# Mutating a minibinder against a bacterial DUF1330 protein

The starting design was a helical minibinder of 78 residues, modelled against a bacterial DUF1330 domain-containing protein. All structures and binding effects here were computed from modelled interfaces rather than measured.

Target sequence: MAFEMLIGIEVSDEQGYRQYREAMMPILKSYGGKFGYDFVVSEVLKSQTPEAINRVFTLIFPDEKTKEAFFTDAEYAKVKERHFKPSVSSVTRISEFTS

Starting design: SLPEELIRELKELLRKLEEAKARGSISSEELDELERRAVAGHIEFDEKIKKGDPKIVEEIESYFKRIFKILAYLDSLQ

Predicted structure:
């Protein structure tokens, strides 16, 4: 069963975020993960949370255990600290679901 | 020694992370600090310690597995 996460973020540094995507992609693929959708947000008309959102995407994993392993990976943690944290000012976890 | 210093840091990180996990909450500021320290520690481990004594390496790797698992969980609560 696939495990999918719908995530909204506020990108504050486009170049840094691009570096994040490039660095994380091989790690994501090694766990069998992929992006399903990836949107630049033109306007937020309603949100249940106060944080801004200018990018929305989904991450898909083979199962929840694989998703946990990816987010626990030490090399991913390094990429996140180096590239994600400096480039993303907020993260909103909109939904998670299995199929 | 360098391995002993890292082990001491990792034990302190684990203590704080286990307390936050038991509490079920952590401030974003403290979570960010603990993540930075864990990553810095892992970089130092890879560069200076990983090729050393296998028993010490195994012990340190076990601390990192626990640390990153708790960090990922706490991050999911934000």
């Amino acid at each position: 069963m696939a495990f999918e996460m719908l995530i909204g973020i506020e990108v504050s540094d486009e170049q840094g975020y691009r570096q994040y995507r490039e660095a994380m992609m091989p790690i994501l693929k090694s766990y069998g993960g992929k992006f399903g959708y990836d949107f630049v947000v033109s306007e937020v008309l309603k949100s249940q949370t106060p944080e801004a959102i200018n990018r929305v995407f989904t991450l898909i994993f083979p199962d929840e255990k694989t998703k946990e392993a990816f987010f626990t990976d030490a090399e991913y943690a390094k990429v996140k600290e180096r590239h994600f944290k400096p480039s993303v000012s907020s993260v909103t976890r909109i939904s998670e679901f299995t199929s | 020694s360098l391995p002993e210093e890292l082990i001491r840091e990792l034990k302190e990180l684990l203590r704080k992370l286990e307390e936050a996990k038991a509490r079920g909450s952590i401030s974003s500021e403290e979570l960010d600090e603990l993540e930075r320290r864990a990553v810095a520690g892992h970089i130092e481990f890879d560069e200076k310690i990983k090729k050393g004594d296998p028993k010490i390496v195994e012990e340190i790797e076990s601390y990192f597995k626990r640390i990153f698992k708790i960090l990922a969980y706490l991050d999911s609560l934000q």

The binder laid its second and third helices against a mostly helical patch of the target. On helix 2, V39, H42 and I43 gathered around target K78, while D32, E35 and D46 formed salt bridges with target lysines. On helix 3, F68 rested on target T72, A74 and A77, and binder A72 met target F71. Binder K69 paired with target E68, and binder D75 with target K80 and R93.

Each design below was made from the incumbent, the best binder so far, and compared with it.

## V39T/D75S

Applied to the incumbent, V39T/D75S was predicted to disfavor binding strongly. Binder V39 had nestled against target A77, K78 and E81, and binder D75 had bridged to target K80 and R93. Threonine put a hydroxyl in place of a methyl group, and serine removed a charge. Either could explain why the design had no reliable placement on the target.

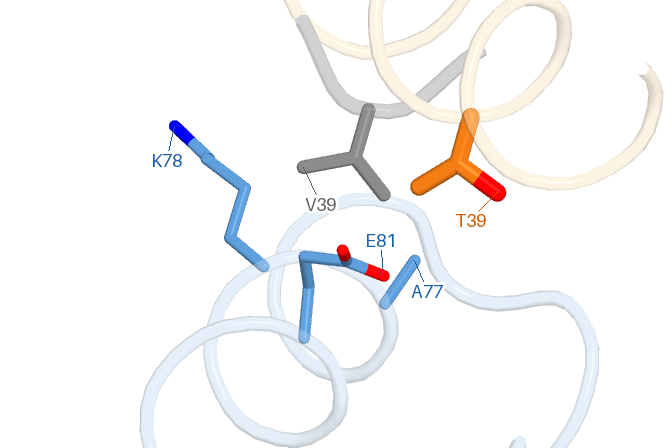
V39T beside target A77, K78 and E81, with the old side chain gray, the new one orange and target residues blue. Throughout, dashed lines are the polar contacts of just the one model drawn; some don't hold up in repeat predictions, and the text doesn't count them.

## E35D/F68E

As long as E35D/F68E was included, the binder was expected to underperform the incumbent by a wide margin. Binder E35 had reached target K80 and K85, and the F68 ring had covered target T72, A74 and A77. No convincing complex remained. Aspartate may have been too short for the lysines, or glutamate too costly to bury against small, uncharged residues.

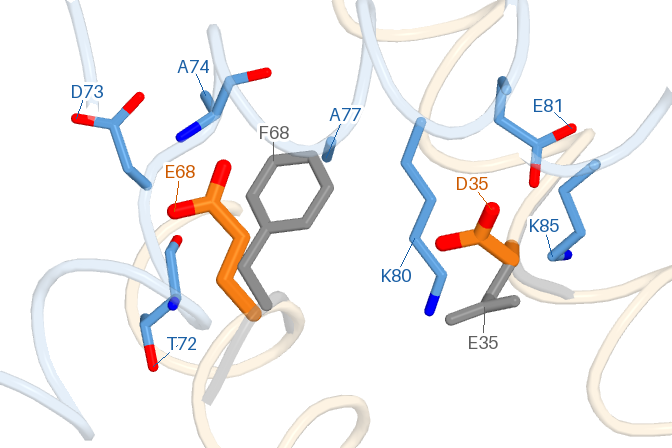
E35D/F68E laid onto the earlier pose, with target T72, A74, A77, K80, E81 and K85.

## H42Q/F68I

With H42Q/F68I, the binder was predicted to grip the target far worse. Binder H42 had touched target A74 and hydrogen-bonded to target K78, while binder F68 also lay against A74. Both mutations removed flat rings, which may have suited this surface, and the binder's position became uncertain.

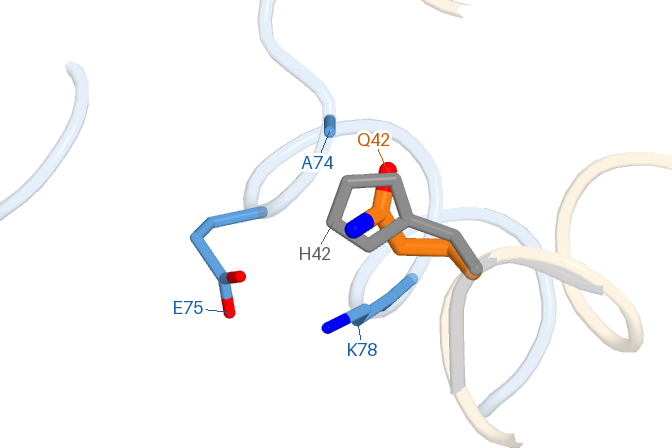
H42Q laid onto the earlier pose, with target A74, E75 and K78.

## E35S/R36Y

Applied to the incumbent, E35S/R36Y sharply disfavored predicted binding. Binder R36 had only grazed target E81, whereas binder E35 had paired with target K80 and K85. Losing those salt bridges was a plausible reason that no clear binding mode emerged, though the bulky tyrosine may have contributed.

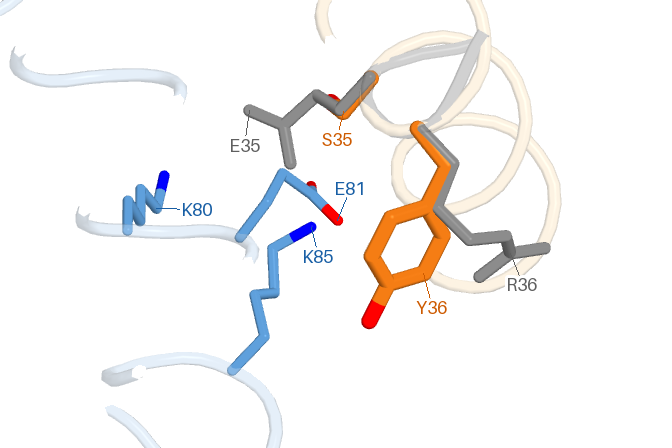
E35S/R36Y laid onto the earlier pose, with target K80, E81 and K85.

## V39H/H42D

Carrying V39H/H42D, the binder was expected to fall far short of the incumbent. Binder V39 and H42 had together covered target A74, A77, K78 and E81, and their replacements found no dependable fit. Histidine may have crowded the valine's space, while aspartate offered less packing surface than the ring it replaced.

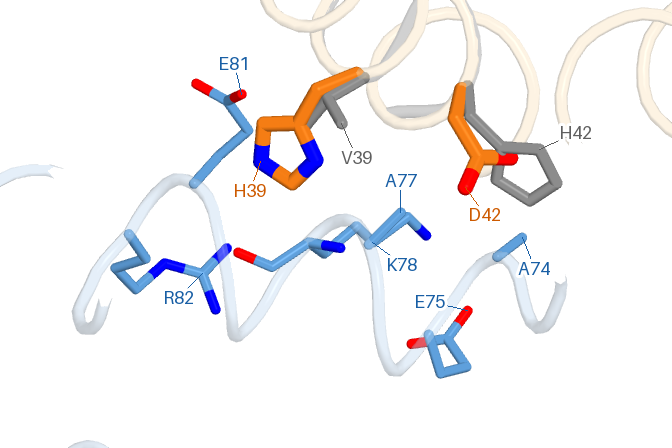
V39H/H42D laid onto the earlier pose, with target A74, E75, A77, K78, E81 and R82.

## L13I

With L13I, the binder's modelled grip was far worse. L13, on binder helix 1, had made no lasting target contact, so the contacts did not explain why the complex became uncertain. Isoleucine branches closer to the backbone than leucine and may have disturbed the binder's own packing.

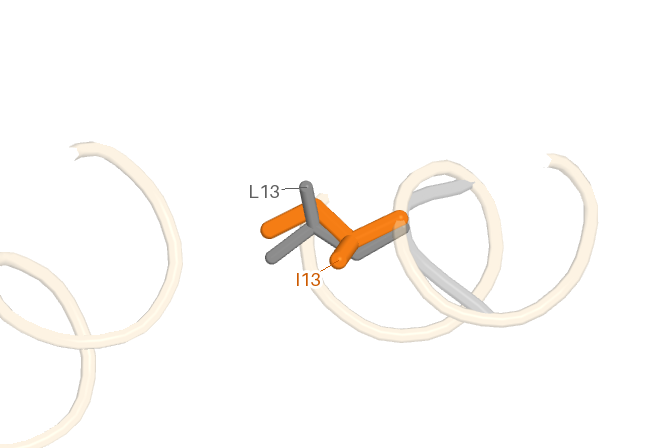
L13I laid onto the earlier pose, with no target residue close enough to draw.

## F45Y

Applied to the incumbent, F45Y was computed to disfavor binding heavily. F45 sat on binder helix 2 without steadily touching the target, yet one added hydroxyl left the design with no trustworthy placement. The contacts offered no explanation, although an effect on the binder's fold was possible.

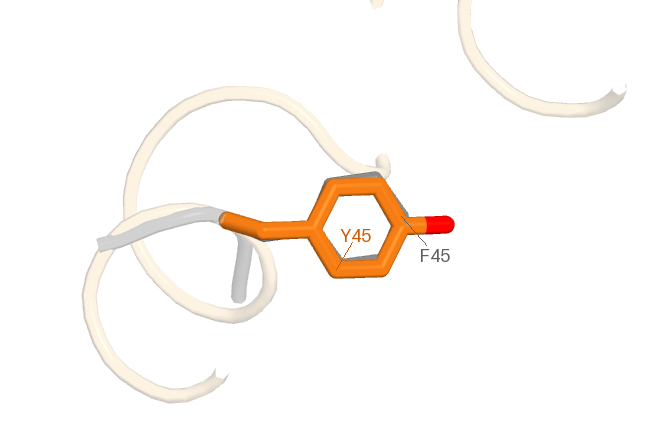
F45Y laid onto the earlier pose, with no target residue near enough to show.

## V39I/K69I

As long as V39I/K69I was present, the binder was predicted to trail the incumbent badly. Isoleucine added bulk where binder V39 had fitted against target A77, K78 and E81, and at binder position 69 it removed the charge that had paired with target E68. The complex was no longer well defined, and either change could have been responsible.

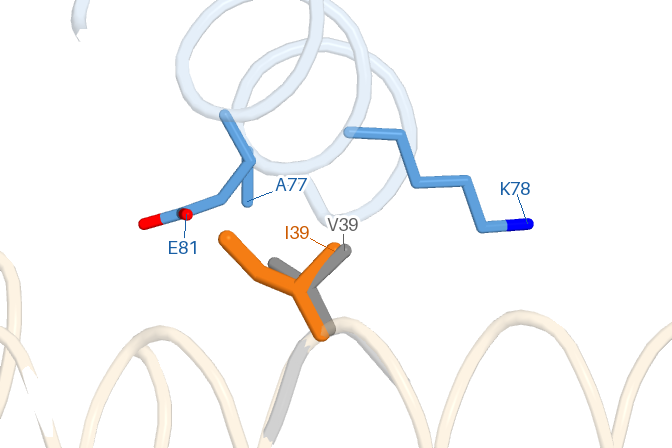
V39I laid onto the earlier pose, with target A77, K78 and E81.

## D75F

With D75F, the binder was expected to hold the target far more weakly. Binder D75 had made salt bridges with target K80 and R93, plus a backbone hydrogen bond to R93. Phenylalanine could not pair with those charges, and no credible pose was found. Because this mutation came alone, it suggested that this basic patch favored an acidic partner.

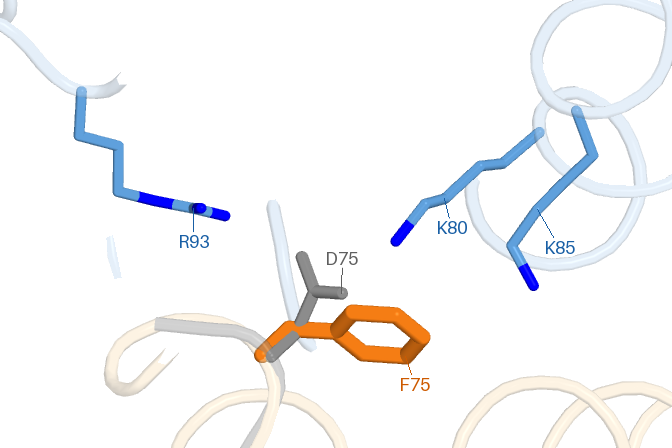
D75F laid onto the earlier pose, with target K80, K85 and R93.

## D32E/V39H

Applied to the incumbent, D32E/V39H was predicted to weaken binding greatly. Binder D32 had paired with target K85, and glutamate kept the charge on a longer arm. Histidine again put a larger, polar ring where binder V39 had met target A77, K78 and E81. That seemed the likelier reason the design did not dock reliably, but it was not tested alone.

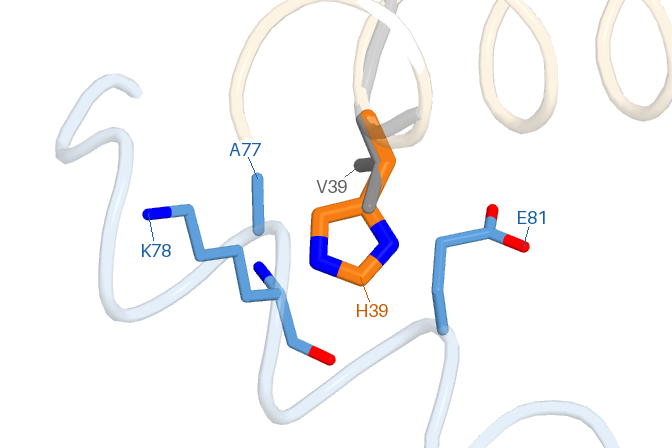
V39H laid onto the earlier pose, with target A77, K78 and E81.

## E58A

As long as E58A was included, the binder was expected to outbind the incumbent. Neither glutamate nor alanine at this site on binder helix 3 made steady target contact, so the contacts did not account for the gain. Alanine favors helices and may have steadied the fold. This design replaced the starting one as the incumbent, and E58A was carried forward.

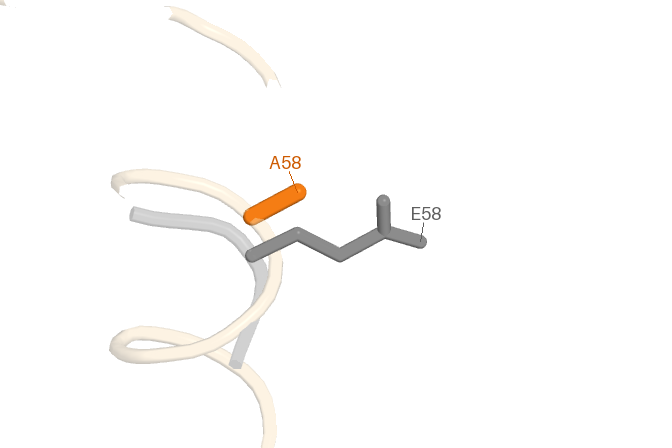
E58A, with no target residue close enough to draw.

## E35Q/I43D

With E35Q/I43D, the binder's predicted grip was far worse. Glutamine removed the charge that binder E35 had offered the target's lysines, and aspartate removed the hydrophobic surface that binder I43 had laid against target K78. The design had no settled placement. An acid near a lysine can look attractive, but lysine also has a hydrocarbon stem, which may have preferred isoleucine.

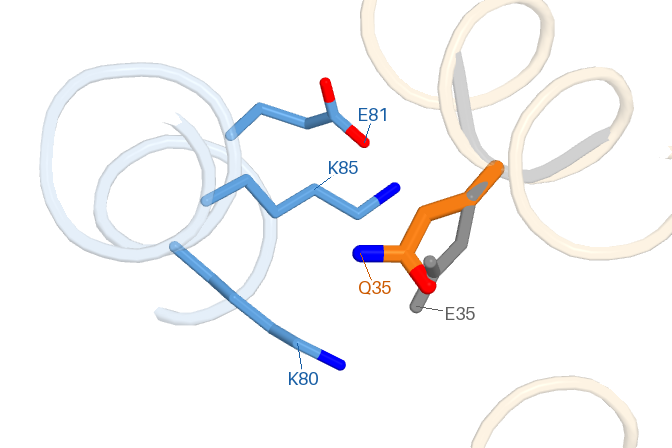
E35Q laid onto the earlier pose, with target K80, E81 and K85.

## E35F/D75Y

Applied to the incumbent, E35F/D75Y strongly disfavored modelled binding. Binder E35 and D75 had faced the basic patch of target K80, K85 and R93. With both turned into neutral aromatics, no convincing interface formed, consistent with a need for charge pairing there.

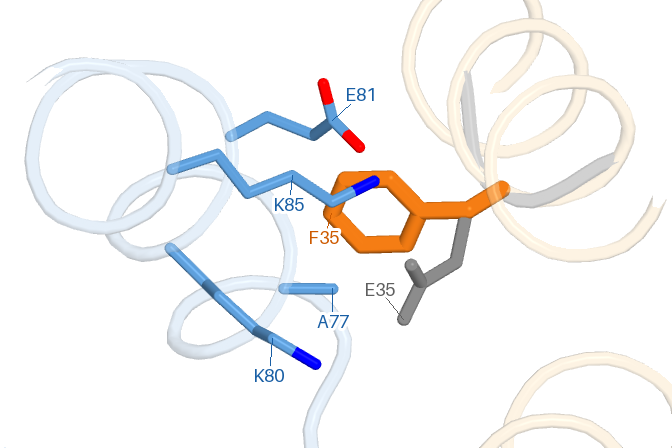
E35F laid onto the earlier pose, with target A77, K80, E81 and K85.

## D46K

As long as it carried D46K, the binder was predicted to lag far behind the incumbent. Binder D46 had formed a salt bridge with target K78 while lying near the like charge of target E75. After the reversal the binder adopted a different pose, in which K46 only brushed target Y31. The attraction to K78 had probably mattered more than the repulsion from E75.

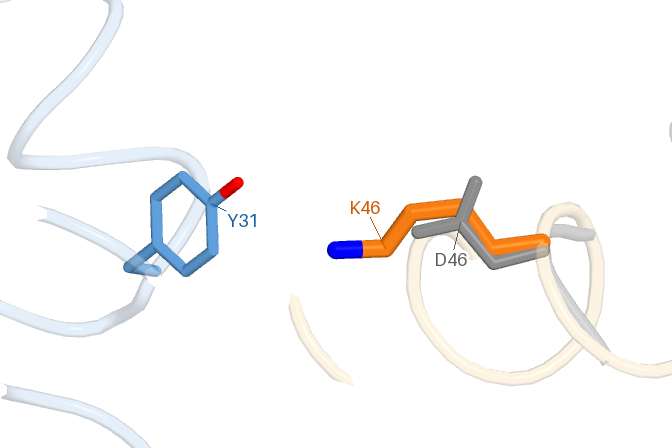
D46K near target Y31, with the old binder laid onto the new pose.

## R36L/K69E

With R36L/K69E, the binder was computed to grip the target far less well. In this incumbent, binder R36 only skimmed target E81, and binder K69 only skimmed target T72. Such light contacts hardly explained the loss of a reliable pose. Removing positive charge near target E81 and E68, and adding an acid, may have worsened the electrostatic match.

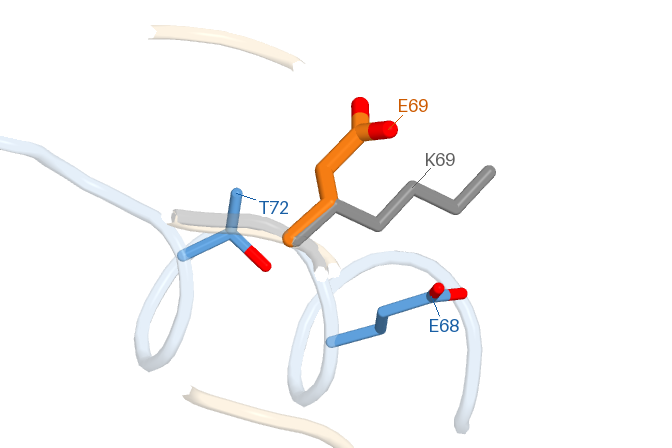
K69E laid onto the earlier pose, with target E68 and T72.

## L17A/A40E

Applied to the incumbent, L17A/A40E was predicted to favor binding. Binder position 17, on helix 1, and position 40, on helix 2, had no persistent target contact before or after. The contacts left the gain unexplained, and neither mutation could be credited alone. Both joined E58A in the new incumbent.

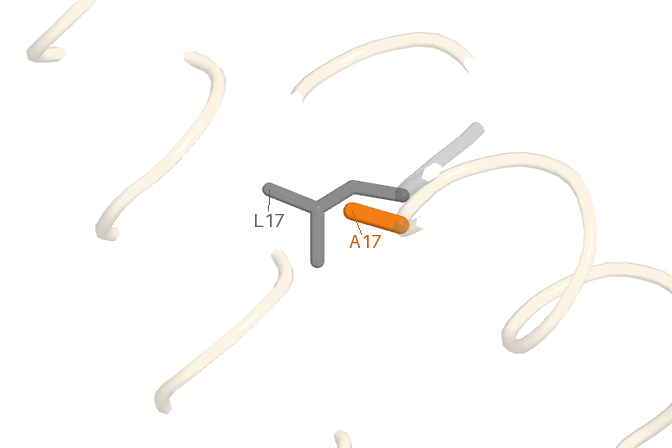
L17A, with no target residue near enough to show.

## S28K/A72Y

As long as S28K/A72Y was included, the binder was expected to outbind the incumbent. Binder A72 had touched only target F71, whereas tyrosine spread across target K67, E68, F71 and T72. Position 28, on binder helix 2, made no steady contact as serine or lysine. The ring's broader packing was the likelier source of the gain, although the two mutations were not separated. Both were carried forward.

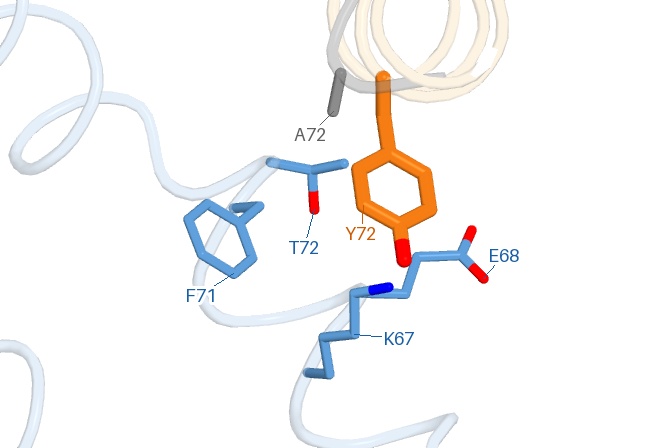
A72Y with target K67, E68, F71 and T72.

## V39I/Y72N

With V39I/Y72N, the binder was predicted to grip the target far worse. Small, polar asparagine replaced the ring that had covered target K67, E68, F71 and T72, and isoleucine again enlarged the side chain facing target A77, K78 and E81. The binder could not be placed with confidence. Since V39I had also appeared in an earlier losing design, the loss could not be assigned to Y72N alone.

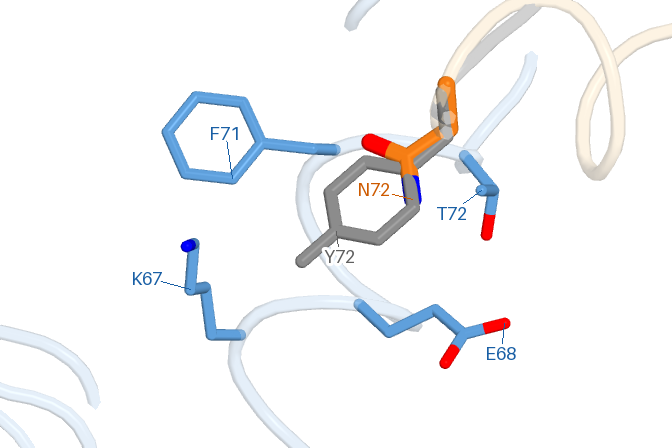
Y72N laid onto the earlier pose, with target K67, E68, F71 and T72.

## The final design and what the target favored

The best design carried L17A/S28K/A40E/E58A/A72Y. It was predicted to bind far better than the starting design, and its interface was modelled with confidence.

Final design: SLPEELIRELKELLRKAEEAKARGSISKEELDELERRAVEGHIEFDEKIKKGDPKIVAEIESYFKRIFKILYYLDSLQ

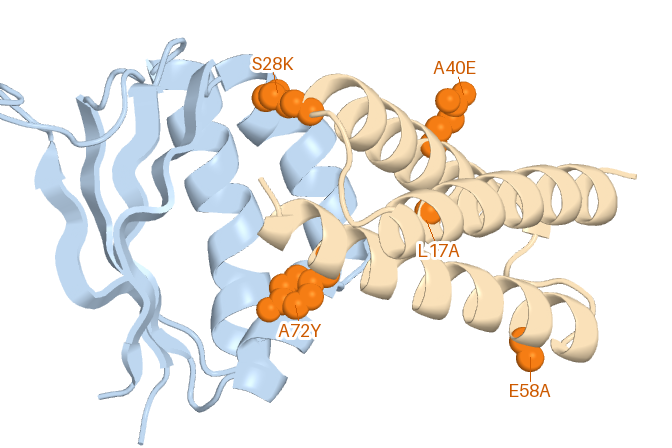
The whole final complex, with the target pale blue, the binder pale orange and the side chains that differ from the start as orange spheres.

The predictions favored a compact packing center on the binder: valine at 39 against target A77, K78 and E81, histidine at 42 and isoleucine at 43 along target K78, and phenylalanine at 68 over target T72, A74 and A77. A large aromatic at binder position 72 extended that surface around target F71.

Around this center, they favored acids facing the target's basic residues. In the final model, binder D32 and E35 paired with target K85, binder D46 with target K78, and binder D75 with target R93. The starting salt bridges to target K80 and E68 were no longer evident.

The clearest interface changes to avoid were a positive charge at binder position 46 and a bulky hydrophobe at 75. Every design that altered binder position 35, 39, 42, 43 or 68 also fared far worse, though always with a second mutation present. Positions without target contacts mattered too, since E58A helped while the seemingly mild L13I and F45Y were very costly. Overall, the predictions favored a binder that kept its close packing around target K78, kept its acidic rim, and offered aromatic rings at positions 68 and 72.